The target was the ferredoxin reductase component of 3-ketosteroid-9-alpha-monooxygenase from Mycobacteriaceae, possibly just one domain of it: MPEAGECAAVQTGVEAATVEVDVDGARHRLPWPRDQSLVDTMLDAGIDVPHSCREGHCGSCVATLTSGEVYMGSCDILEPHDRADGLILGCQARPVTPEVHVEF

The starting binder was a 123-residue nanobody: ELQLVESGGGLVQAGGSLTVSCAASGFTFFLRTMGWSRQAPGKERELVAAINHLGNIDYADTVKGRFTISRDNAKNTLYLQMNSLKPEDTAMYYCAATRRPSTTMRLEYFDYWGQGTQVTVSG

Modelled complex:
């Protein structure tokens, strides 16, 4: 059963958000499909990104959301203070807003 | 709420060794980049060593080969092992953490700081 995005996938059409990702001192601008995690989107674009379990419990994919909004299917390892600081799990994040900026 | 508490400082002879540690609470320790900075009297604070959530480590050139940073995520504790100490290493040593999971070795990216522990190297 899906969690906060746990209902059957609701597709109102194929629409990609735009994500600007800062990683390893480089800035990338990518189309971010609404049905794909940030990590998978970056890997598909050939961008090396920290990841390990891809299930939201190891923390390797942690990044900072600096603009826009995302939702995450699993983020139990993030405490309220971490979320207030803007931390997200790149392996669980999906875009909510049309433009998103993330720093690794 | 968020706390970084250093300990282990003291007086040591030149050429000696000392380990300082930092107990962290109030945030998810294993997700944060942690670091040590130091400030000697009359000098600017400098970043000495940093270790990110992936275990990647960076050192200031002045301490490479002599200092070792490590973290124990199970105990929420950061360590700095200092060997071959010199009088120039005399400083107040501060534990630091980033708000963001920054990958850079830059002092301005550390948002949270402890009170410091004094290390004095006589020689």
């Amino acid at each position: 059963m899906p969690e906060a995005g746990e209902c059957a996938a609701v597709q109102t059409g194929v629409e990609a958000a735009t994500v600007e990702v800062d990683v390893d001192g480089a800035r990338h601008r990518l189309p971010w499909p609404r049905d794909q995690s940030l990590v998978d989107t970056m890997l598909d674009a050939g961008i090396d990104v920290p990841h390990s379990c891809r299930e939201g419990h190891c923390g390797s994919c942690v990044a900072t959301l600096t603009s826009g909004e995302v939702y995450m299917g699993s983020c139990d390892i993030l405490e309220p203070h971490d979320r207030a600081d803007g931390l997200i799990l790149g392996c669980q994040a999906r875009p909510v807003t049309p433009e998103v900026h993330v720093e690794f | 709420e968020l706390q970084l508490v250093e300990s282990g400082g003291g007086l040591v002879q030149a050429g000696g060794s000392l380990t300082v540690s930092c107990a962290a609470s109030g945030f998810t320790f294993f997700l944060r980049t942690m670091g040590w900075s130091r400030q000697a009297p009359g000098k600017e604070r400098e970043l000495v060593a940093a270790i990110n959530h992936l275990g990647n480590i960076d050192y200031a050139d002045t301490v490479k080969g002599r200092f070792t940073i490590s973290r124990d995520n199970a105990k929420n504790t950061l360590y700095l092992q200092m060997n071959s100490l010199k009088p120039e290493d005399t400083a107040m040593y501060y534990c630091a953490a980033t708000r963001r999971p920054s990958t850079t070795m830059r002092l301005e990216y550390f948002d949270y700081w402890g009170q410091g522990t004094q290390v004095t190297v006589s020689g």

Numbering runs sequentially along each chain and follows no antibody scheme. The site combined an acidic target helix bearing Asp82 and Asp85, a largely nonpolar strand surface at Val62, Ala63, Thr64 and Leu87, and nearby loops. The nanobody's CDR1 lay against the helix and target Ile77, CDR2 covered target Pro50 and Ser60, and CDR3 crossed the strands toward target Glu103. All structures were computed rather than measured, as was every verdict on whether binding rose, fell or held. Each mutant carried replacements in the binder and was compared with the best design so far, the reference.

The first mutant combined histidine 53 to isoleucine, arginine 100 to phenylalanine and threonine 103 to isoleucine, and ranked far lower than the start. Binder His53 had rested on target Ser60 and Val62, while Arg100 had formed a salt bridge with target Glu103. Trading polar groups for hydrocarbon may have suited these partly polar surfaces poorly, but the mutant could not be placed reliably enough to tell.

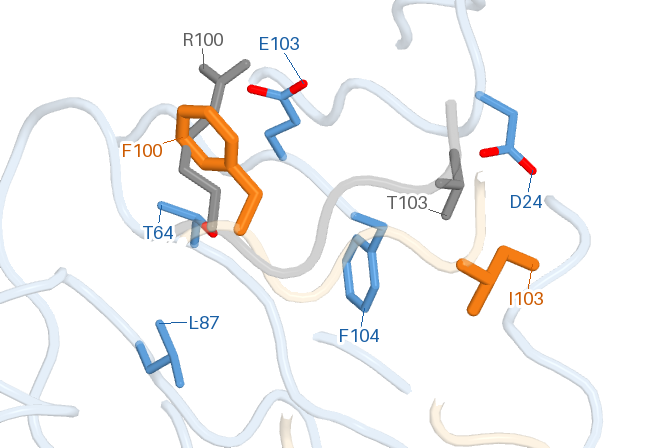
Arginine 100 to phenylalanine and threonine 103 to isoleucine, with old side chains gray, new ones orange, and target residues including Thr64, Glu103 and Phe104 blue. The close-ups each come from a single predicted structure, whose polar contacts are dashed; the description keeps to bonds found in a majority of the models.

Changing phenylalanine 30 to arginine and tyrosine 109 to glutamate was predicted to be harmless, without displacing the reference. The phenylalanine had packed against target Ile77, whereas the arginine only grazed it and target His57 and Cys58. Binder position 109 made no lasting contact either way. The aromatic packing therefore seemed dispensable in this setting.

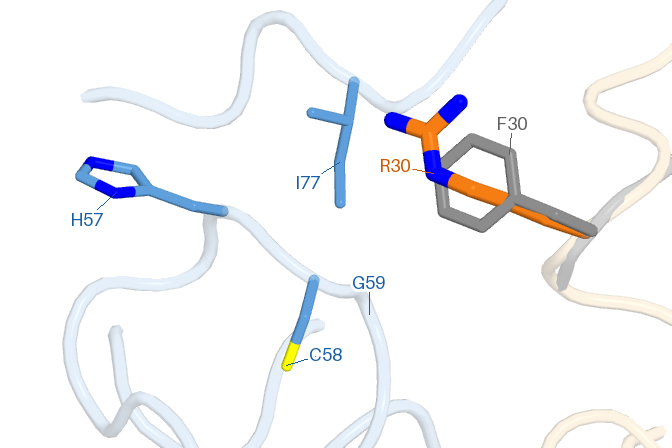
Phenylalanine 30 to arginine beside target His57, Cys58 and Ile77.

Arginine 32 to serine, leucine 54 to isoleucine and proline 101 to leucine were together predicted to diminish binding sharply. Binder Arg32 had paired with target Asp82 and Asp85, Leu54 had covered target Pro50 and Ser60, and Pro101 had sat on target Val62, Ala63 and Leu87. No trustworthy complex emerged. A short, neutral serine cannot supply those salt bridges, although the altered shapes at 54 and 101 may also have mattered.

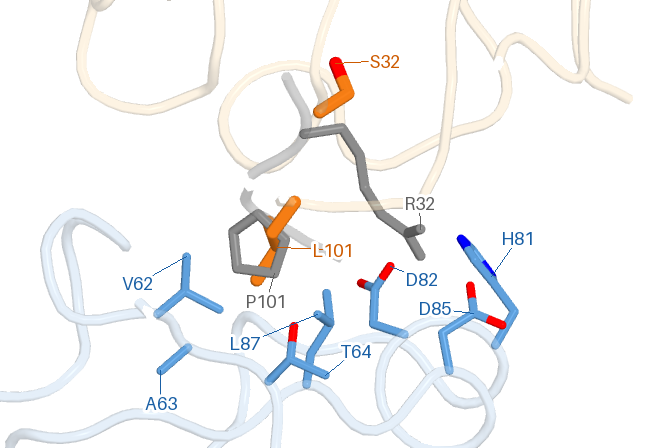
Proline 101 to leucine and arginine 32 to serine, with target Val62, Asp82, Asp85 and Leu87.

A mutant with leucine 54 to tryptophan and arginine 100 to histidine ranked about level and was not kept. The tryptophan still covered target Pro50 and hydrogen-bonded to the target Ser60 backbone. The histidine offered target Glu103 a hydrogen bond in place of the salt bridge. Binder His53 and Arg99 also gained hydrogen bonds, to target Gly59 and Thr64 respectively, perhaps offsetting the lost charge pair.

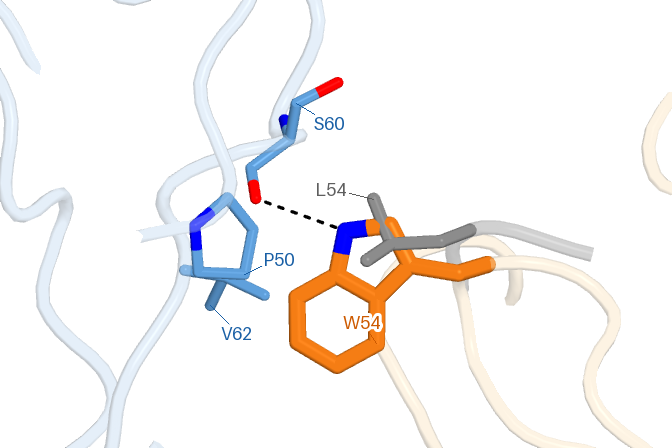
Leucine 54 to tryptophan near target Pro50, Ser60 and Val62.

Pairing leucine 31 to tyrosine with arginine 32 to serine was far inferior by the score. Binder Leu31 had lain against target Gly59 and Val62, and the mutant's position was too uncertain to reveal new contacts. This second steep fall with Ser32 suggested that the target's acidic helix needed its positive partner, though the bulky tyrosine could have contributed.

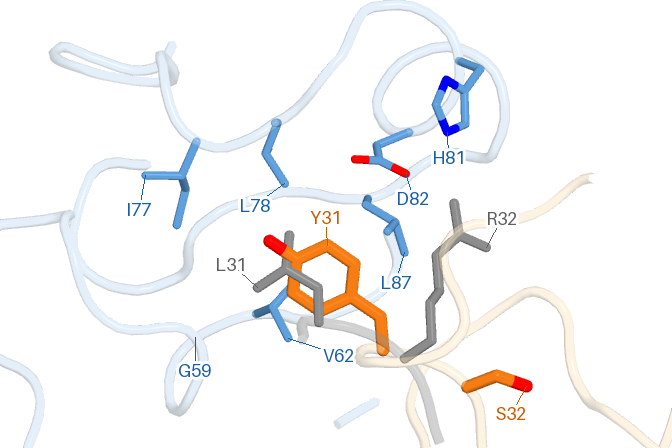
Leucine 31 to tyrosine and arginine 32 to serine, with target Gly59, Val62, Asp82 and Leu87.

Leucine 31 to isoleucine with proline 101 to serine was predicted to boost binding, and this mutant became the reference. Binder Ile31 stayed on target Val62 and exchanged target Gly59 for Asp82. Binder Ser101 gave up target Leu87 but kept the packing on Val62 and Ala63. Its backbone and hydroxyl now hydrogen-bonded to target Thr64, and the hydroxyl also reached the backbone of target Thr64 and Glu103. Proline has neither a backbone NH nor a hydroxyl, so this network was an attractive explanation, though the replacements were not tested apart.

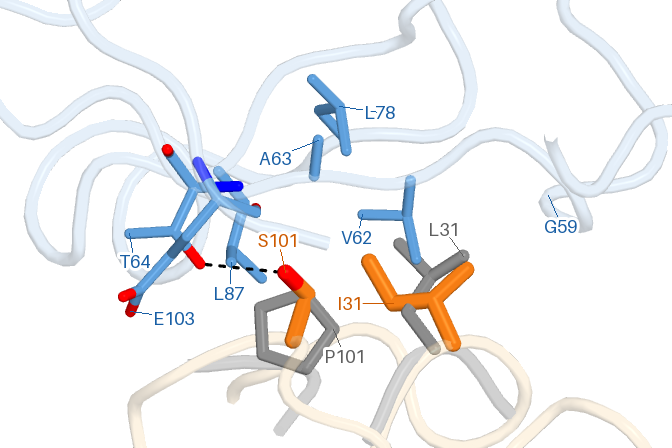
Proline 101 to serine and leucine 31 to isoleucine, with target Val62, Ala63, Thr64 and Glu103.

The combination of phenylalanine 30 to arginine, isoleucine 31 to leucine and histidine 53 to serine ranked lower than this new reference. Binder Arg30 still touched target Ile77, and Leu31 met target Gly59, Val62 and Ile77. Ser53, however, lost the histidine's contact with target Ser60 and Val62, and a salt bridge from binder Arg99 to target Asp85 disappeared. Thinner packing under CDR2 was one plausible cause.

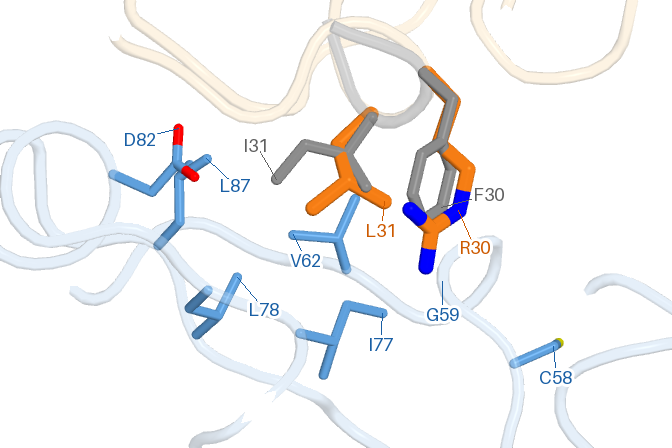
Isoleucine 31 to leucine and phenylalanine 30 to arginine, with target Gly59, Val62 and Ile77.

Arginine 32 to lysine plus serine 101 to threonine was predicted to be harmful. Lysine retained the salt bridge to target Asp85 but let go of target Asp82 and Leu87, perhaps because its amine spans less than arginine's broad guanidinium. Threonine stayed on target Val62 and Ala63 without the serine's hydrogen bonds. Binder Arg99 also traded its salt bridge for a backbone hydrogen bond to target Thr64. Both replacements were conservative, yet each shed polar contacts.

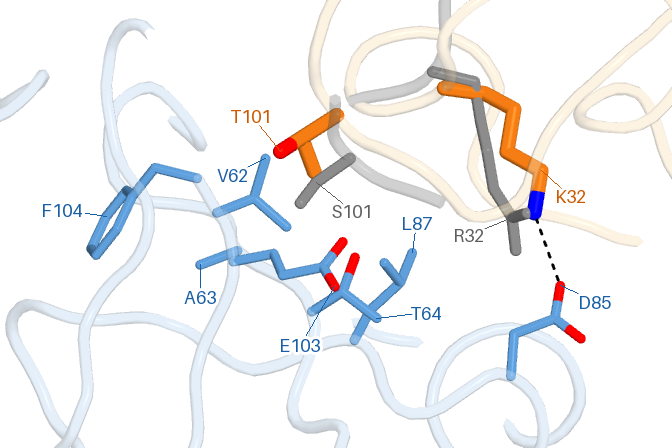
Serine 101 to threonine and arginine 32 to lysine, with target Thr64, Asp85 and Leu87.

With glycine 26 to glutamate, isoleucine 31 to valine and serine 101 to proline, the design was inferior by the score. Binder Glu26 merely brushed target Glu79, much as glycine had, and Val31 kept target Val62 while exchanging Asp82 for Leu78. Proline recovered its contact with target Leu87 but forfeited the hydrogen bonds to target Thr64 and Glu103, which may have been the main cost.

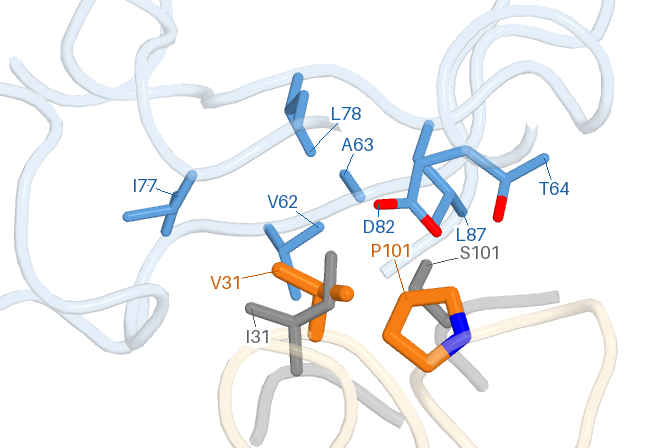
Serine 101 to proline and isoleucine 31 to valine, with target Val62, Thr64, Leu78 and Leu87.

Next, phenylalanine 30 to arginine, serine 101 to aspartate and serine 102 to alanine were predicted to diminish binding. The arginine left target Ile77 for a hydrogen bond to the target His57 backbone, and the alanine skimmed target Phe104 as before. Binder Asp101 kept only its packing on target Val62 and its backbone bond to target Thr64. A carboxylate cannot donate hydrogen bonds as a hydroxyl does, and its charge may have been unwelcome near target Glu103.

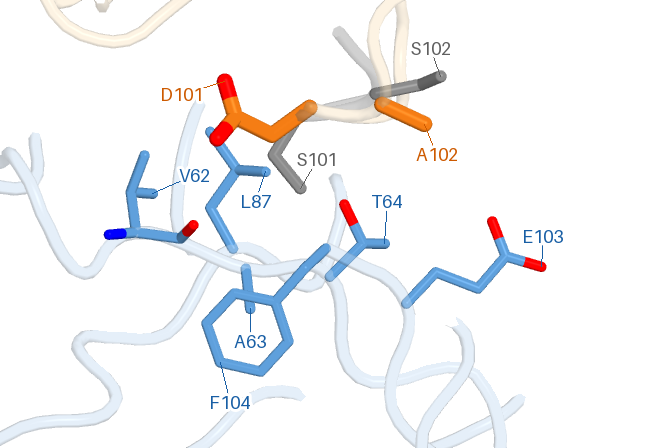
Serine 101 to aspartate and serine 102 to alanine, with target Thr64, Glu103 and Phe104.

A mutant carrying threonine 28 to serine, leucine 54 to glycine and serine 101 to proline ranked lower. Binder Ser28 preserved the bond to the target Ile77 backbone but lost the side-chain bond to target Asp82. Glycine left target Pro50 and Ser60 without the leucine's cover, binder His53 slipped off target Val62, and proline again removed the serine network. With losses in every CDR, no single replacement could be blamed.

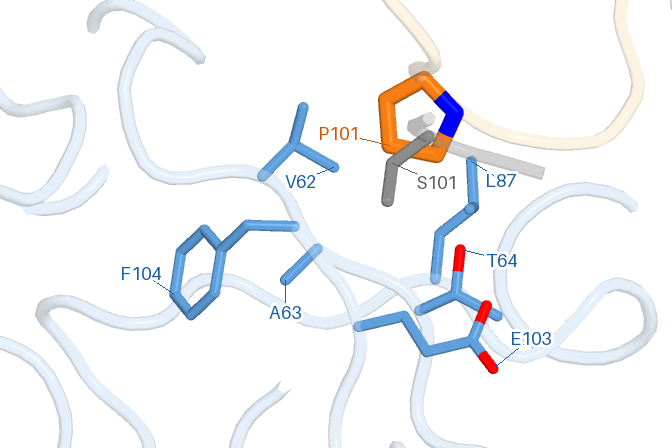
Serine 101 to proline against target Val62, Ala63, Thr64 and Leu87.

Methionine 34 to threonine, serine 102 to arginine and threonine 103 to valine were predicted to be helpful, and all were carried into the reference. Binder position 34 had no steady contact before or after, and positions 102 and 103 lost their faint touch on target Phe104. Binder Tyr112 also stopped packing against target Asp85. The contacts did not explain the gain.

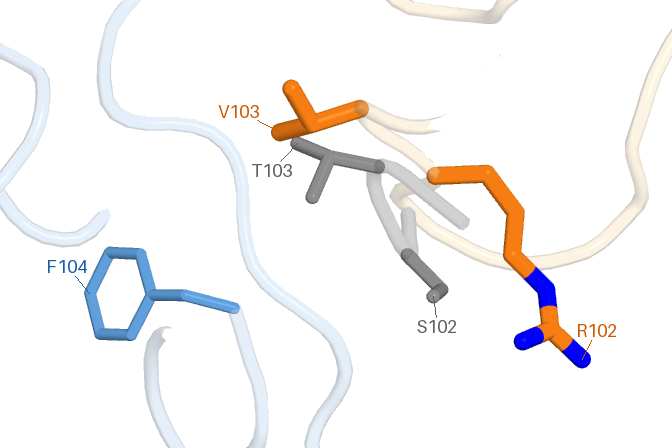
Serine 102 to arginine and threonine 103 to valine near target Phe104.

On that background, phenylalanine 30 to arginine with serine 101 to threonine was inferior by the score. The arginine made only glancing contact around target Ile77, while binder Tyr112 regained its packing on target Asp85. This time threonine maintained the hydrogen bonds to target Thr64, but it again missed the target Glu103 backbone. Since Arg30 had been tolerated earlier, suspicion fell on threonine's extra methyl, which may have restricted how the hydroxyl could point.

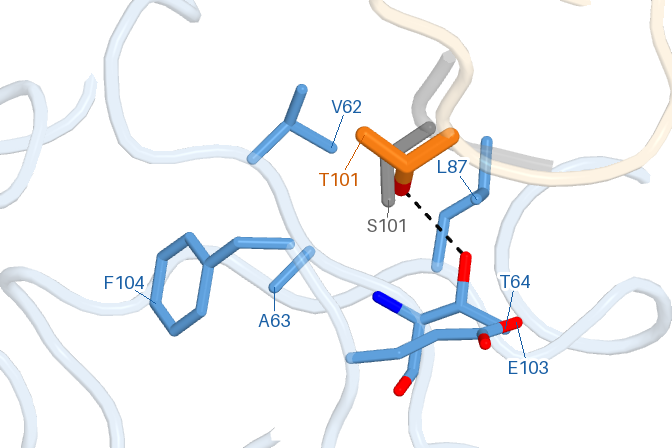
Serine 101 to threonine with target Val62, Thr64 and Glu103.

Threonine 98 to arginine, arginine 99 to asparagine and threonine 104 to valine produced a mutant that ranked higher and became the reference. Binder positions 98 and 104 remained without steady contacts, and Asn99 surrendered the salt bridge to target Asp85. The gains appeared elsewhere: binder Arg102 now paired with target Asp22 and bonded to the target Phe104 backbone, while binder Gly26 made a backbone-to-backbone hydrogen bond with target His81. The replacements may have acted indirectly, by changing how CDR3 sat.

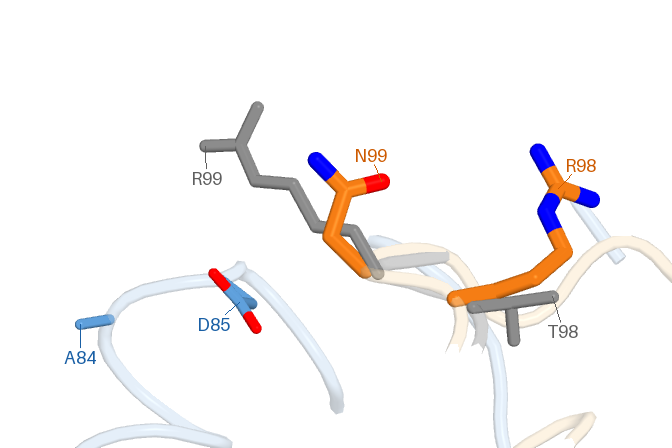
Arginine 99 to asparagine and threonine 98 to arginine near target Ala84 and Asp85.

Threonine 28 to tryptophan with phenylalanine 30 to alanine was predicted to be very harmful. Binder Thr28 had hydrogen-bonded to target Asp82 and to the backbone of target Ile77, whose side chain met binder Phe30. The mutant had no dependable placement. Exchanging a small hydroxyl side chain for an indole, while removing the nearby packing, plausibly unseated CDR1.

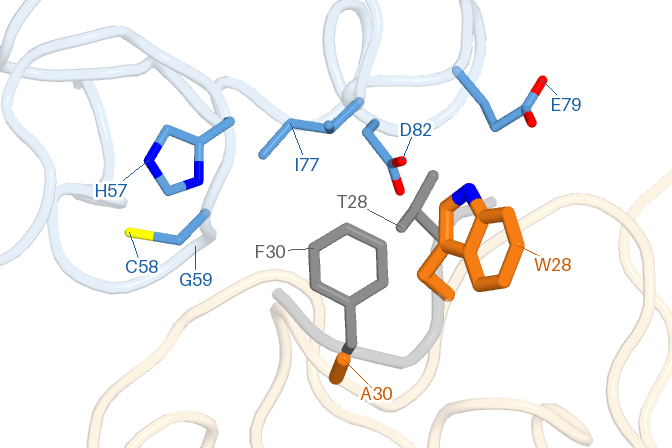
Threonine 28 to tryptophan and phenylalanine 30 to alanine, with target Ile77, Glu79 and Asp82.

Glycine 26 to asparagine, serine 101 to lysine and tyrosine 112 to lysine together ranked far lower. Binder Asn26 lost the backbone bond to target His81. Lys101 lay on target Val62 and Phe104 with none of the serine's hydrogen bonds, and neighbouring binder Arg102 lost its hold on target Asp22 and Phe104. Lys112 replaced the tyrosine's hydrogen bonds to target His81 and Asp85 with a salt bridge to the latter, apparently too little to compensate.

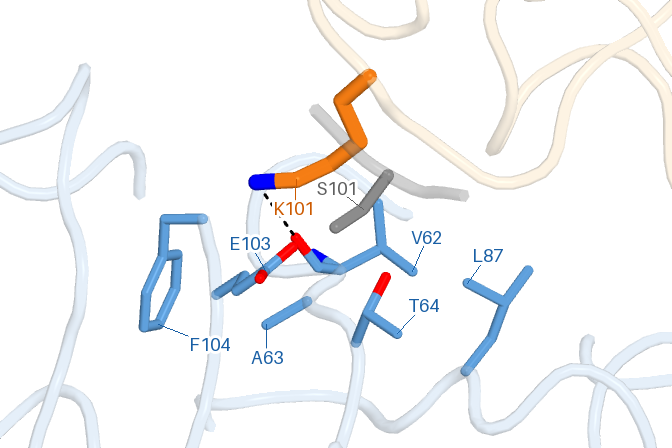
Serine 101 to lysine with target Val62, Thr64, Glu103 and Phe104.

Threonine 28 to proline, serine 101 to isoleucine and tyrosine 112 to arginine were predicted to diminish binding greatly. Each removed a hydroxyl-bearing residue that had hydrogen-bonded to the target, around Asp82, Thr64 and Asp85 respectively. Losing these together was a likely cause, although the modelled complex was too uncertain to show new contacts.

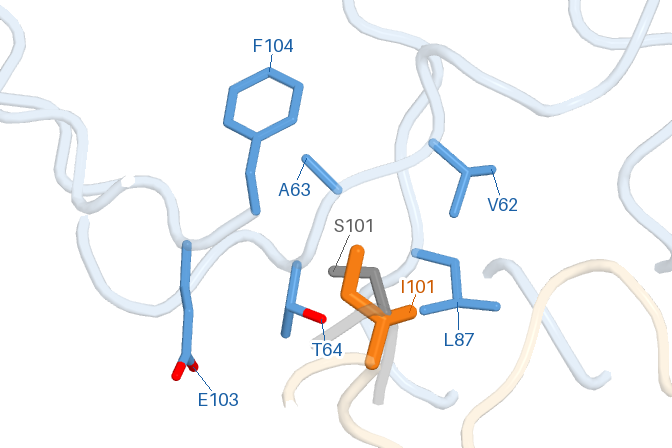
Serine 101 to isoleucine with target Val62, Ala63, Thr64 and Glu103.

The best design overall was the reference established by the replacements at 98, 99 and 104. It differed from the start by Ile31, Thr34, Arg98, Asn99, Ser101, Arg102, Val103 and Val104, ranked far higher, and had a confidently predicted interface.

Its sequence was: ELQLVESGGGLVQAGGSLTVSCAASGFTFFIRTTGWSRQAPGKERELVAAINHLGNIDYADTVKGRFTISRDNAKNTLYLQMNSLKPEDTAMYYCAARNRSRVVMRLEYFDYWGQGTQVTVSG

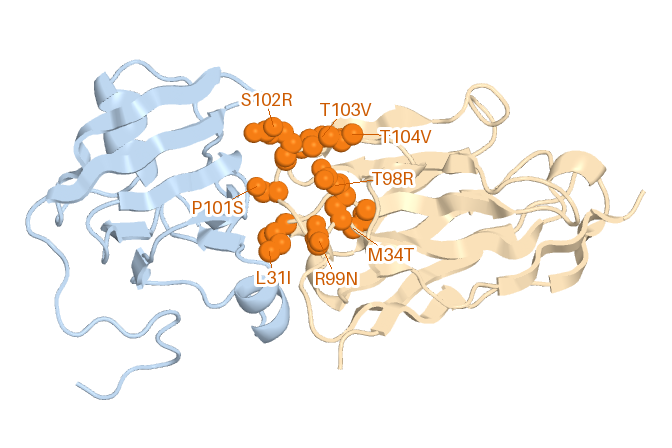
The whole final complex, with the target pale blue, the binder pale orange and side chains that differ from the start as orange spheres.

The predictions favored a binder that met the target's acidic helix and its strands with well-placed polar groups. At the helix, that meant a small hydroxyl side chain at binder Thr28, an arginine at 32 spanning target Asp82 and Asp85, and binder Gly26 and Tyr112 bonding to target His81. On the strands, it meant serine at binder 101, small enough to lie on target Val62 and Ala63 while bonding to Thr64 and Glu103, flanked by arginines at 100 and 102 reaching target Glu103 and Asp22. Binder Ile31, His53 and Leu54 supplied packing, and there was some latitude at 30, and for tryptophan at 54 paired with histidine at 100.

The predictions disfavored mutants that replaced binder Thr28, Arg32 or Ser101, even conservatively, or cut 53 or 54 down to a tiny residue, and extra positive charge was no general remedy on this acidic surface. Because every mutant carried several replacements, these preferences remained inferences from recurring patterns.